# Design review: a nanobody against SpoVG

The target is the putative septation protein SpoVG from Eubacteriales.

Target sequence: MNITDIRIRRIYQDTRLKALVSITVDNDLAVHDIKVIEGPERLFVAMPSRREESGTFRDIVHPITPEARQLLEGMILQKYEEHLALLEEEAEQEHRQS

Starting nanobody, numbered sequentially rather than by an antibody scheme: QVQLVESGGGLVQPGGSLRLSCAASGFTSSGSFIYQMGWFRQAPGQGLEAVAAIFVYEDRTYYADSVKGRFTISRDNSKNTLYLQMNSLRAEDTAVYYCAAILWPYDSDDGEWNYWGQGTLVTVSS

The predicted pose of the binder on its target:
């Protein structure tokens, strides 16, 4: 299984929710509503979840092995950090020109 | 090992209030943490019912329809303690109340509630 695209859809400030992410698997399957969240020690990646009939929440798409989870999380978090760096660079250039 | 210990149960009259607490302790794995916590209840002869749940690091909560507006779930981040404030109690709220947790990353691939307390009895009676 290959992650063929990762897109940062939205960035949030002043919340524990930091980003909304979409991925593409094998150029064929899209997964939306992936979240980058500030945990107690570090950022982590939460998969899309749905409220069950029992009223609690369950992930509807998620890695089922530790290796897949680590790989997917690492790729998404790297993309998130790259995106933040670009936004900070754009904000600094905009500030200097104003 | 995560351990959950409930307290605050007891006997109360209809219309009264109780506050349940659930202390979480015993974290052992680097990089893992409590992801969701919740309150479940079981009345005599009944199945287990989810009462309320919270995502620890998101502003998302769940309440059963039977308790909306009367019960409030909350958490003290500094003490790793979950609360359930129960107001306007009714006889139908009589049950053993259990605290439960899901750790991230999951202990299983389906994200089931893997950690449970021993329960605390709430009796609502005249």
């Amino acid at each position: 299984m290959n992650i063929t695209d990762i897109r940062i859809r939205r960035i949030y400030q002043d919340t524990r929710l930091k980003a909304l992410v979409s991925i593409t698997v094998d150029n064929d399957l899209a997964v939306h509503d992936i979240k980058v969240i500030e945990g107690p020690e570090r950022l982590f990646v939460a998969m899309p979840s749905r409220r069950e009939e029992s009223g609690t929440f369950r992930d509807i798409v998620h890695p089922i092995t530790p290796e897949a989870r680590q790989l997917l999380e690492g790729m998404i978090l790297q993309k998130y950090e790259e995106h933040l760096a670009l936004l900070e660079e754009e904000a600094e250039q905009e500030h200097r020109q104003s | 090992q995560v351990q959950l210990v409930e307290s605050g149960g007891g006997l109360v009259q209809p219309g009264g209030s109780l506050r349940l607490s659930c202390a979480a302790s015993g974290f052992t794995s680097s990089g893992s943490f409590i992801y969701q916590m919740g309150w479940f209840r079981q009345a005599p002869g009944q199945g287990l019912e989810a009462v309320a749940a919270i995502f620890v690091y998101e502003d998302r909560t769940y309440y059963a329809d039977s308790v909306k507006g009367r019960f409030t779930i909350s958490r003290d981040n500094s003490k790793n303690t979950l609360y359930l404030q129960m107001n306007s109690l009714r006889a139908e709220d009589t049950a053993v109340y259990y605290c439960a947790a899901i750790l991230w990353p999951y202990d299983s691939d389906d994200g089931e509630w893997n950690y449970w307390g021993q329960g605390t009895l709430v009796t609502v009676s005249s």

All structures and binding outcomes described here are computed predictions, not measurements.

## 1. F33→L

Binder F33, in CDR1, rests against target P40 and F44. After F33→L, the predicted affinity for the target is lower, and the starting design remains the baseline. The mutant cannot be placed reliably on the target, so its contacts are unknown. The smaller leucine may cover this nonpolar patch too poorly for the starting interface to tolerate.

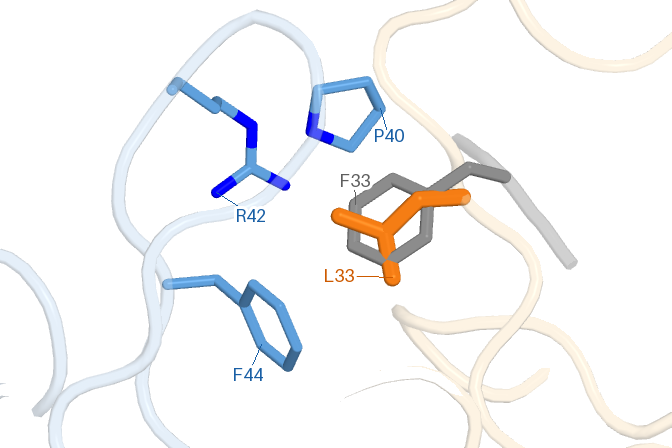
F33→L beside target P40, R42 and F44, with the old side chain in gray, the new one in orange and target residues in blue. These views use one predicted model apiece and draw its polar contacts as dashes; the description keeps to bonds found in a majority of the models.

## 2. F55→L

Consider F55→L, in CDR2, where the binder's ring lies against target F57. Relative to the baseline, predicted affinity is raised, and the mutation is carried forward.

Leucine keeps that contact. Binder Q36 gains a hydrogen bond to the backbone of target F57, the backbone of binder V56 bonds to target R16, and binder W104 reaches target R69. A smaller hydrophobic side chain probably lets the target strand settle closer.

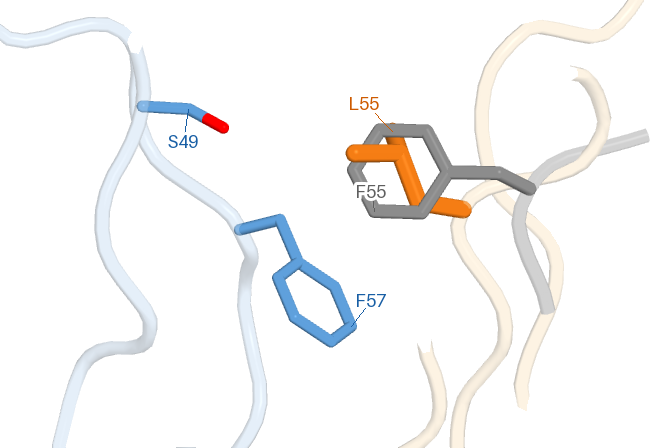
F55→L with target S49 and F57.

## 3. W104→V

Binder W104, in CDR3, spans target F44 on a strand and R69 and E73 on a helix. The complex bearing W104→V is predicted to be far looser than the baseline, so tryptophan stays. No dependable binding geometry emerges, but valine is plausibly too short to bridge strand and helix.

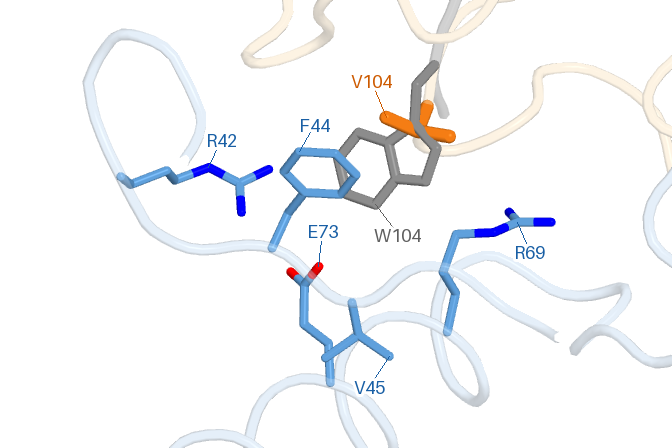
W104→V with target F44, R69 and E73.

## 4. W113→A

Binder W113, in CDR3, hydrogen-bonds to target T56. According to the prediction, W113→A makes the binder worse at holding the target, and it is dropped.

Alanine makes no stable contact. Binder D107 also loses target T65, and binder D110 loses its links to target R58 and H62. These wider losses suggest that the indole helps support the CDR3 loop.

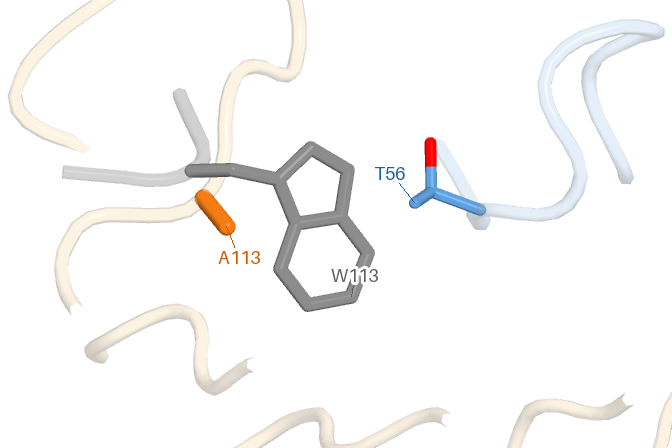
W113→A with target T56.

## 5. Y62→A

Binder Y62, in CDR2, lies against target R51, G55 and F57. In the Y62→A mutant, predicted recognition of the target is better, and A62 joins L55 in the baseline.

Alanine touches the same residues plus target T56. Binder A53 now also meets T56 and forms a backbone-to-backbone hydrogen bond with target G55. Removing the ring seems to let the main chains approach, outweighing lost CDR3 contacts that include binder W113's hydrogen bond.

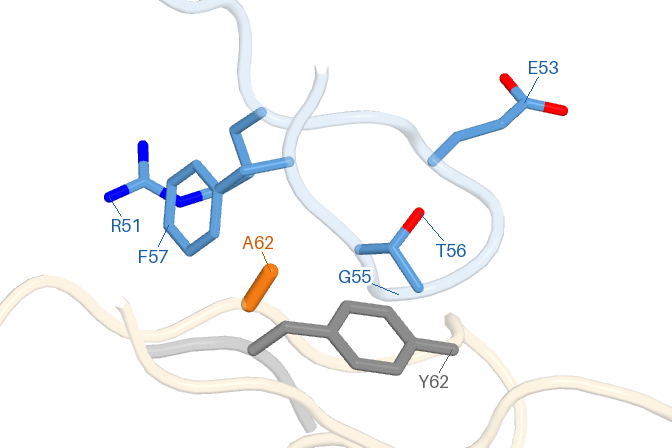
Y62→A with target R51, G55, T56 and F57.

## 6. D107→S

Binder D107, in CDR3, touches target T65 and P66 and forms a salt bridge with target R69. Following D107→S, the target is expected to be bound about as well as by the baseline, which is kept.

Serine only grazes target I64. Binder W104 and Y106 take over from P105 against target R69, perhaps compensating for the missing salt bridge.

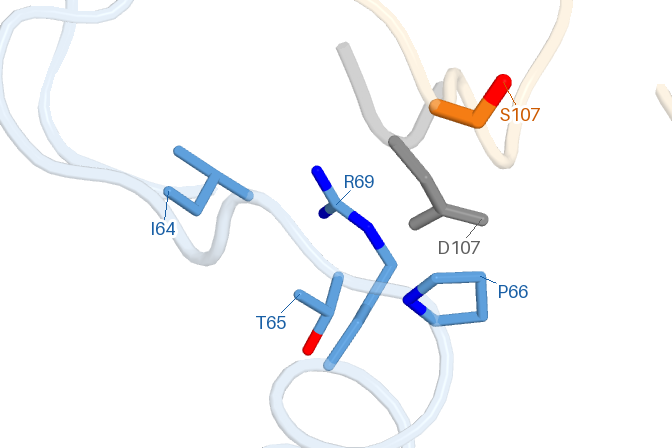
D107→S with target I64, T65, P66 and R69.

## 7. S108→F

Binder S108, in CDR3, just brushes target H62 and I64. After S108→F, the computed affinity is about the same, and serine stays.

The ring settles on target I64, and binder D109 gains a salt bridge to target R58 while losing its backbone hydrogen bond to target H62. The loop appears to trade contacts without net benefit.

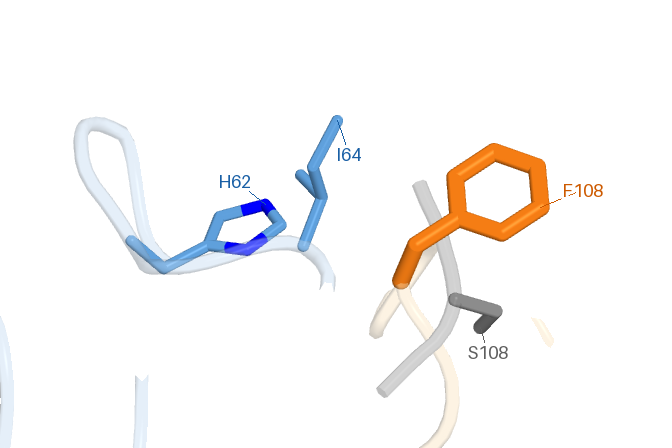
S108→F with target H62 and I64.

## 8. W104→D

Consider W104→D, at the binder tryptophan that now contacts target F44 and E73. Predicted affinity is greatly lowered relative to the baseline, and the mutation is discarded.

Aspartate forms a salt bridge with target R69, but both old contacts vanish, as does the hydrogen bond from binder Y106 to target D59. Together with the valine result, this suggests a need for a broad side chain that a charge pair cannot replace.

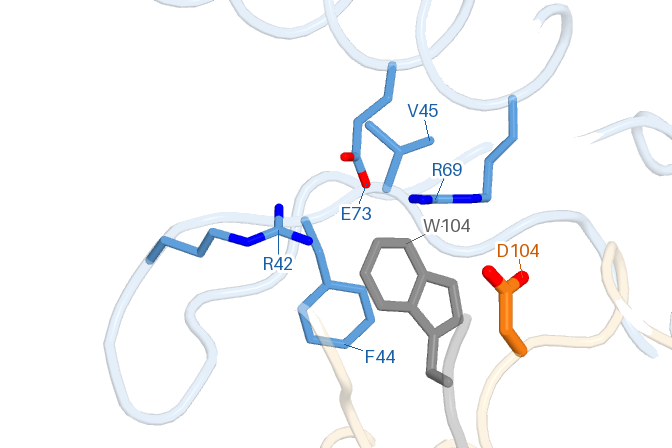
W104→D with target F44, R69 and E73.

## 9. R60→I

Binder R60, in CDR2, hydrogen-bonds to target S49 and leans on target F57, close to the like charges of target K35 and R51. The modelled complex bearing R60→I is likely no different in strength from the baseline, which stands.

Isoleucine retains only the F57 contact. Relief from charge repulsion may offset the lost hydrogen bond, or neither may matter much.

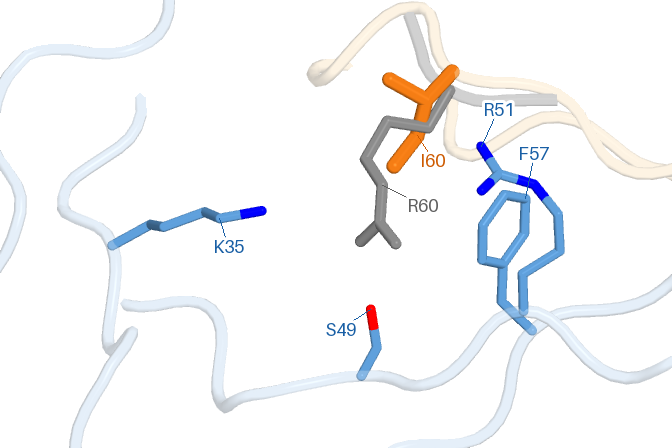
R60→I with target K35, S49, R51 and F57.

## 10. L55→F

Binder L55 sits against target F57, and L55→F restores the starting residue, now alongside binder A62. According to the prediction, this makes the binder worse at holding the target, so leucine stays.

Phenylalanine still touches target F57, but binder Q36 loses both its packing and its hydrogen bond there, and binder Y35 loses its bond to target D59. As in mutant 2, the ring seems to obstruct neighbouring polar contacts.

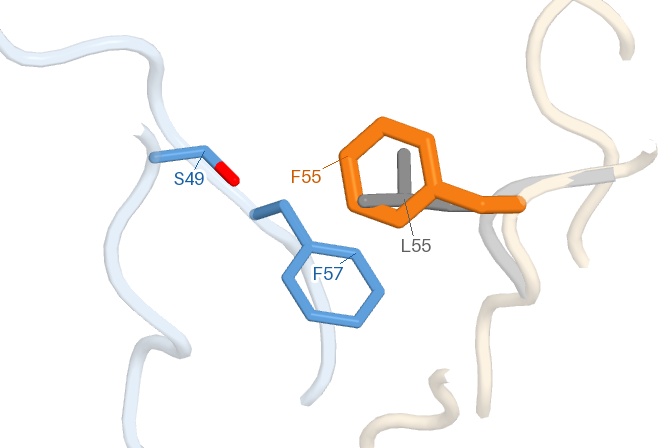
L55→F with target S49 and F57.

## 11. D109→S

Binder D109, in CDR3, hydrogen-bonds through its backbone to target H62. In the D109→S mutant, predicted recognition is essentially intact, and the baseline is unchanged.

Serine makes only glancing contact with H62, while binder W104 regains target R69. The acidic side chain appears dispensable.

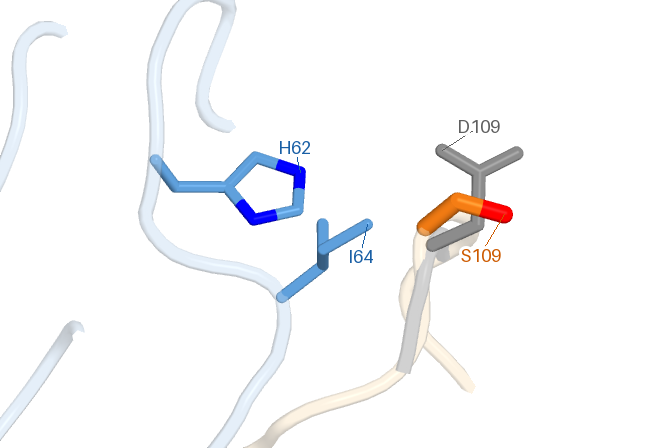
D109→S with target H62 and I64.

## 12. Q36→N

Binder Q36, in CDR1, lies against target F57 and hydrogen-bonds to its backbone. Following Q36→N, the target is expected to be bound less well than by the baseline, so glutamine is retained.

Asparagine scarcely reaches F57. It offers the same amide on a chain one methylene shorter, which points to reach as the requirement.

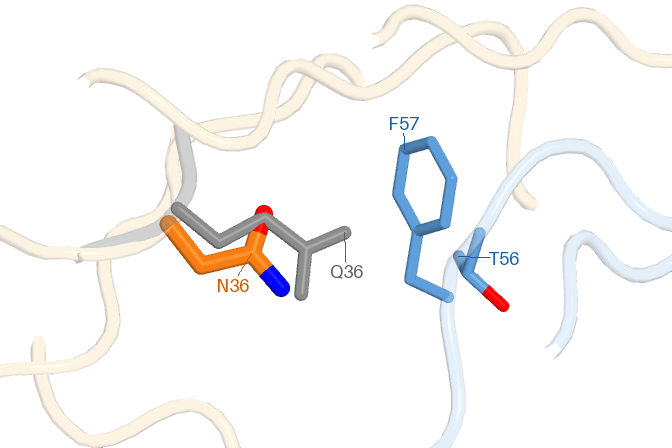
Q36→N with target T56 and F57.

## 13. D107→Y

Binder D107 contacts target T65 and P66 and pairs with the charge of target R69. After D107→Y, predicted affinity is about the same, and aspartate stays.

Tyrosine spreads across target I64, T65, P66 and R69, but the salt bridge goes, along with binder D109's backbone bond to target H62. With serine also tolerated, this position seems to demand neither a particular size nor a charge.

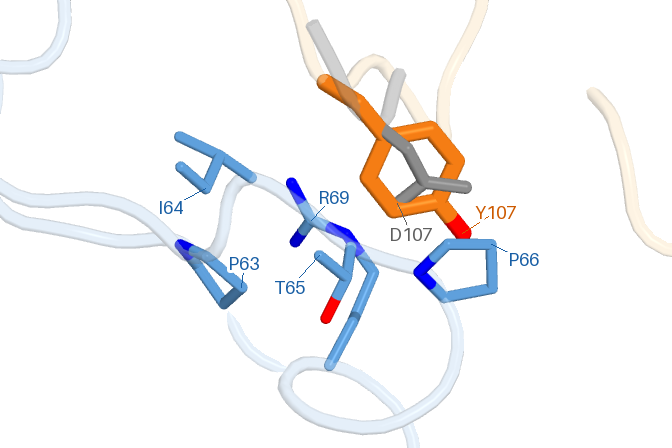
D107→Y with target I64, T65, P66 and R69.

## 14. A62→H

Consider A62→H, where the binder's alanine nestles among target R51, G55, T56 and F57. Relative to the baseline, predicted affinity is sharply lowered, and alanine is kept.

Histidine gains a hydrogen bond to target R51, but binder A53 loses its backbone bond to target G55 and its contact with T56. Binder D107's salt bridge also breaks. Like tyrosine, histidine probably props the main chains apart.

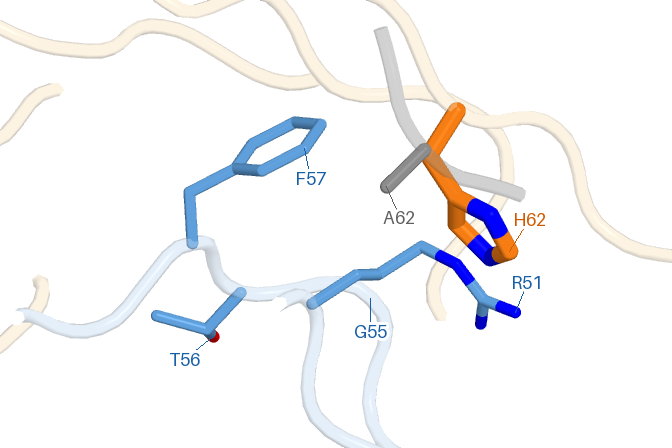
A62→H with target R51, G55, T56 and F57.

## 15. D109→L

Binder D109 meets the target through a backbone hydrogen bond to H62. The complex bearing D109→L is predicted to be tighter, and L109 joins L55 and A62 in the baseline.

Leucine keeps the same bond and no other contact changes, so the contacts do not explain the gain. Removing the charge is unlikely to be the whole reason, since serine brings no benefit.

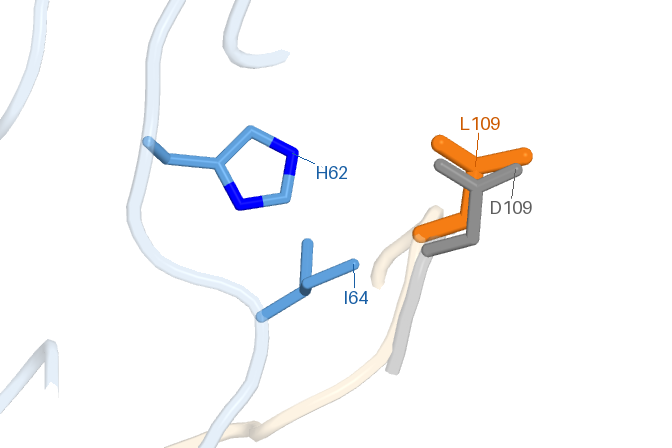
D109→L with target H62 and I64.

## 16. R60→V

Binder R60 still bonds to target S49 and touches target F57, near the positive target residues K35 and R51. According to the prediction, R60→V makes the binder no better or worse at holding the target, and it is not adopted.

Valine, like isoleucine, keeps just the F57 contact. A modest nonpolar surface appears sufficient here.

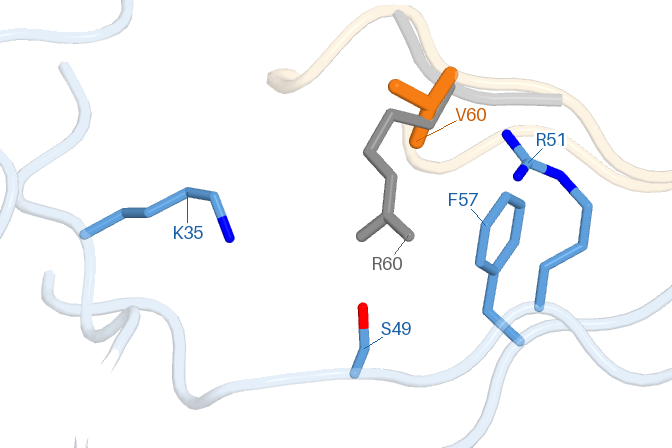
R60→V with target K35, S49, R51 and F57.

## 17. I34→P

Binder I34, in CDR1, has no persistent contact with the target. In the I34→P mutant, predicted recognition is about the same, and isoleucine stays.

Proline does not engage the target either, although binder Y35 gains packing against target D59 and the backbone of binder Y57 bonds to target R16. The loop apparently accommodates proline's restricted backbone.

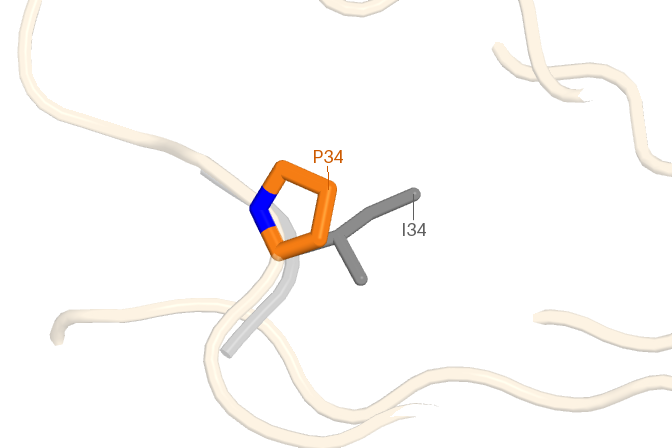
I34→P, with no target residue near enough to be drawn.

## 18. F33→L

Binder F33 rests on target P40 and F44, now in a baseline carrying L55, A62 and L109. Following F33→L, the target is expected to be bound about as well as by the baseline, and phenylalanine is kept.

Leucine holds both contacts, while binder Y35, Y57 and E58 add packing against target D59, I37 and K35, respectively. The same mutation is unfavorable in mutant 1, so the remodelled interface may depend less on this ring. That tolerance cannot be assigned to any one of the intervening mutations.

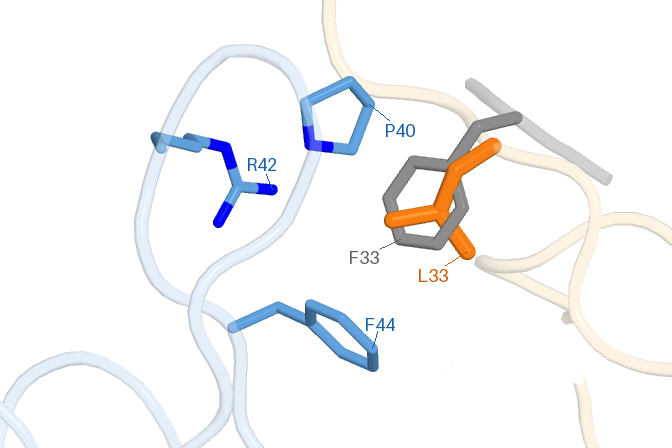
F33→L with target P40, R42 and F44.

## The resulting design and what the target wants

The best design is F55→L + Y62→A + D109→L. It is predicted to bind far better than the starting nanobody, and its interface is modelled with confidence.

Final sequence: QVQLVESGGGLVQPGGSLRLSCAASGFTSSGSFIYQMGWFRQAPGQGLEAVAAILVYEDRTAYADSVKGRFTISRDNSKNTLYLQMNSLRAEDTAVYYCAAILWPYDSLDGEWNYWGQGTLVTVSS

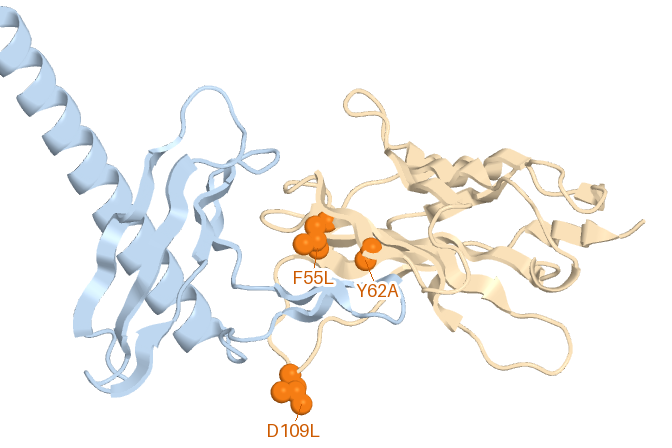
The whole final complex, with the target in pale blue, the binder in pale orange and the side chains from F55→L + Y62→A + D109→L as orange spheres.

The predictions favor a close approach to the target strand formed by G55, T56 and F57. On the binder, that means a small alanine at 62, leucine rather than phenylalanine at 55, and glutamine at 36, long enough to reach the target backbone. The rings tried at 55 and 62 are best avoided, apparently because they cost neighbouring residues their hydrogen bonds.

Bulk is favored elsewhere. Binder W104 spans target F44 and the nearby helix, and replacing it with valine or aspartate carries a large predicted penalty, even when a salt bridge forms. Binder W113, beside target T56, is preferred over alanine. Against target P40 and F44, phenylalanine is the safer choice at binder position 33, with leucine matching it only in the improved design. Leucine is favored at binder position 109, for reasons that remain unclear.

Binder positions 34, 60, 107 and 108 accept the substitutions tried without predicted gain, even where contacts are added. Overall, the predictions favor keeping both CDR3 tryptophans at 104 and 113 and the glutamine at 36, with side chains at 55 and 62 compact enough to let binder and target backbones meet.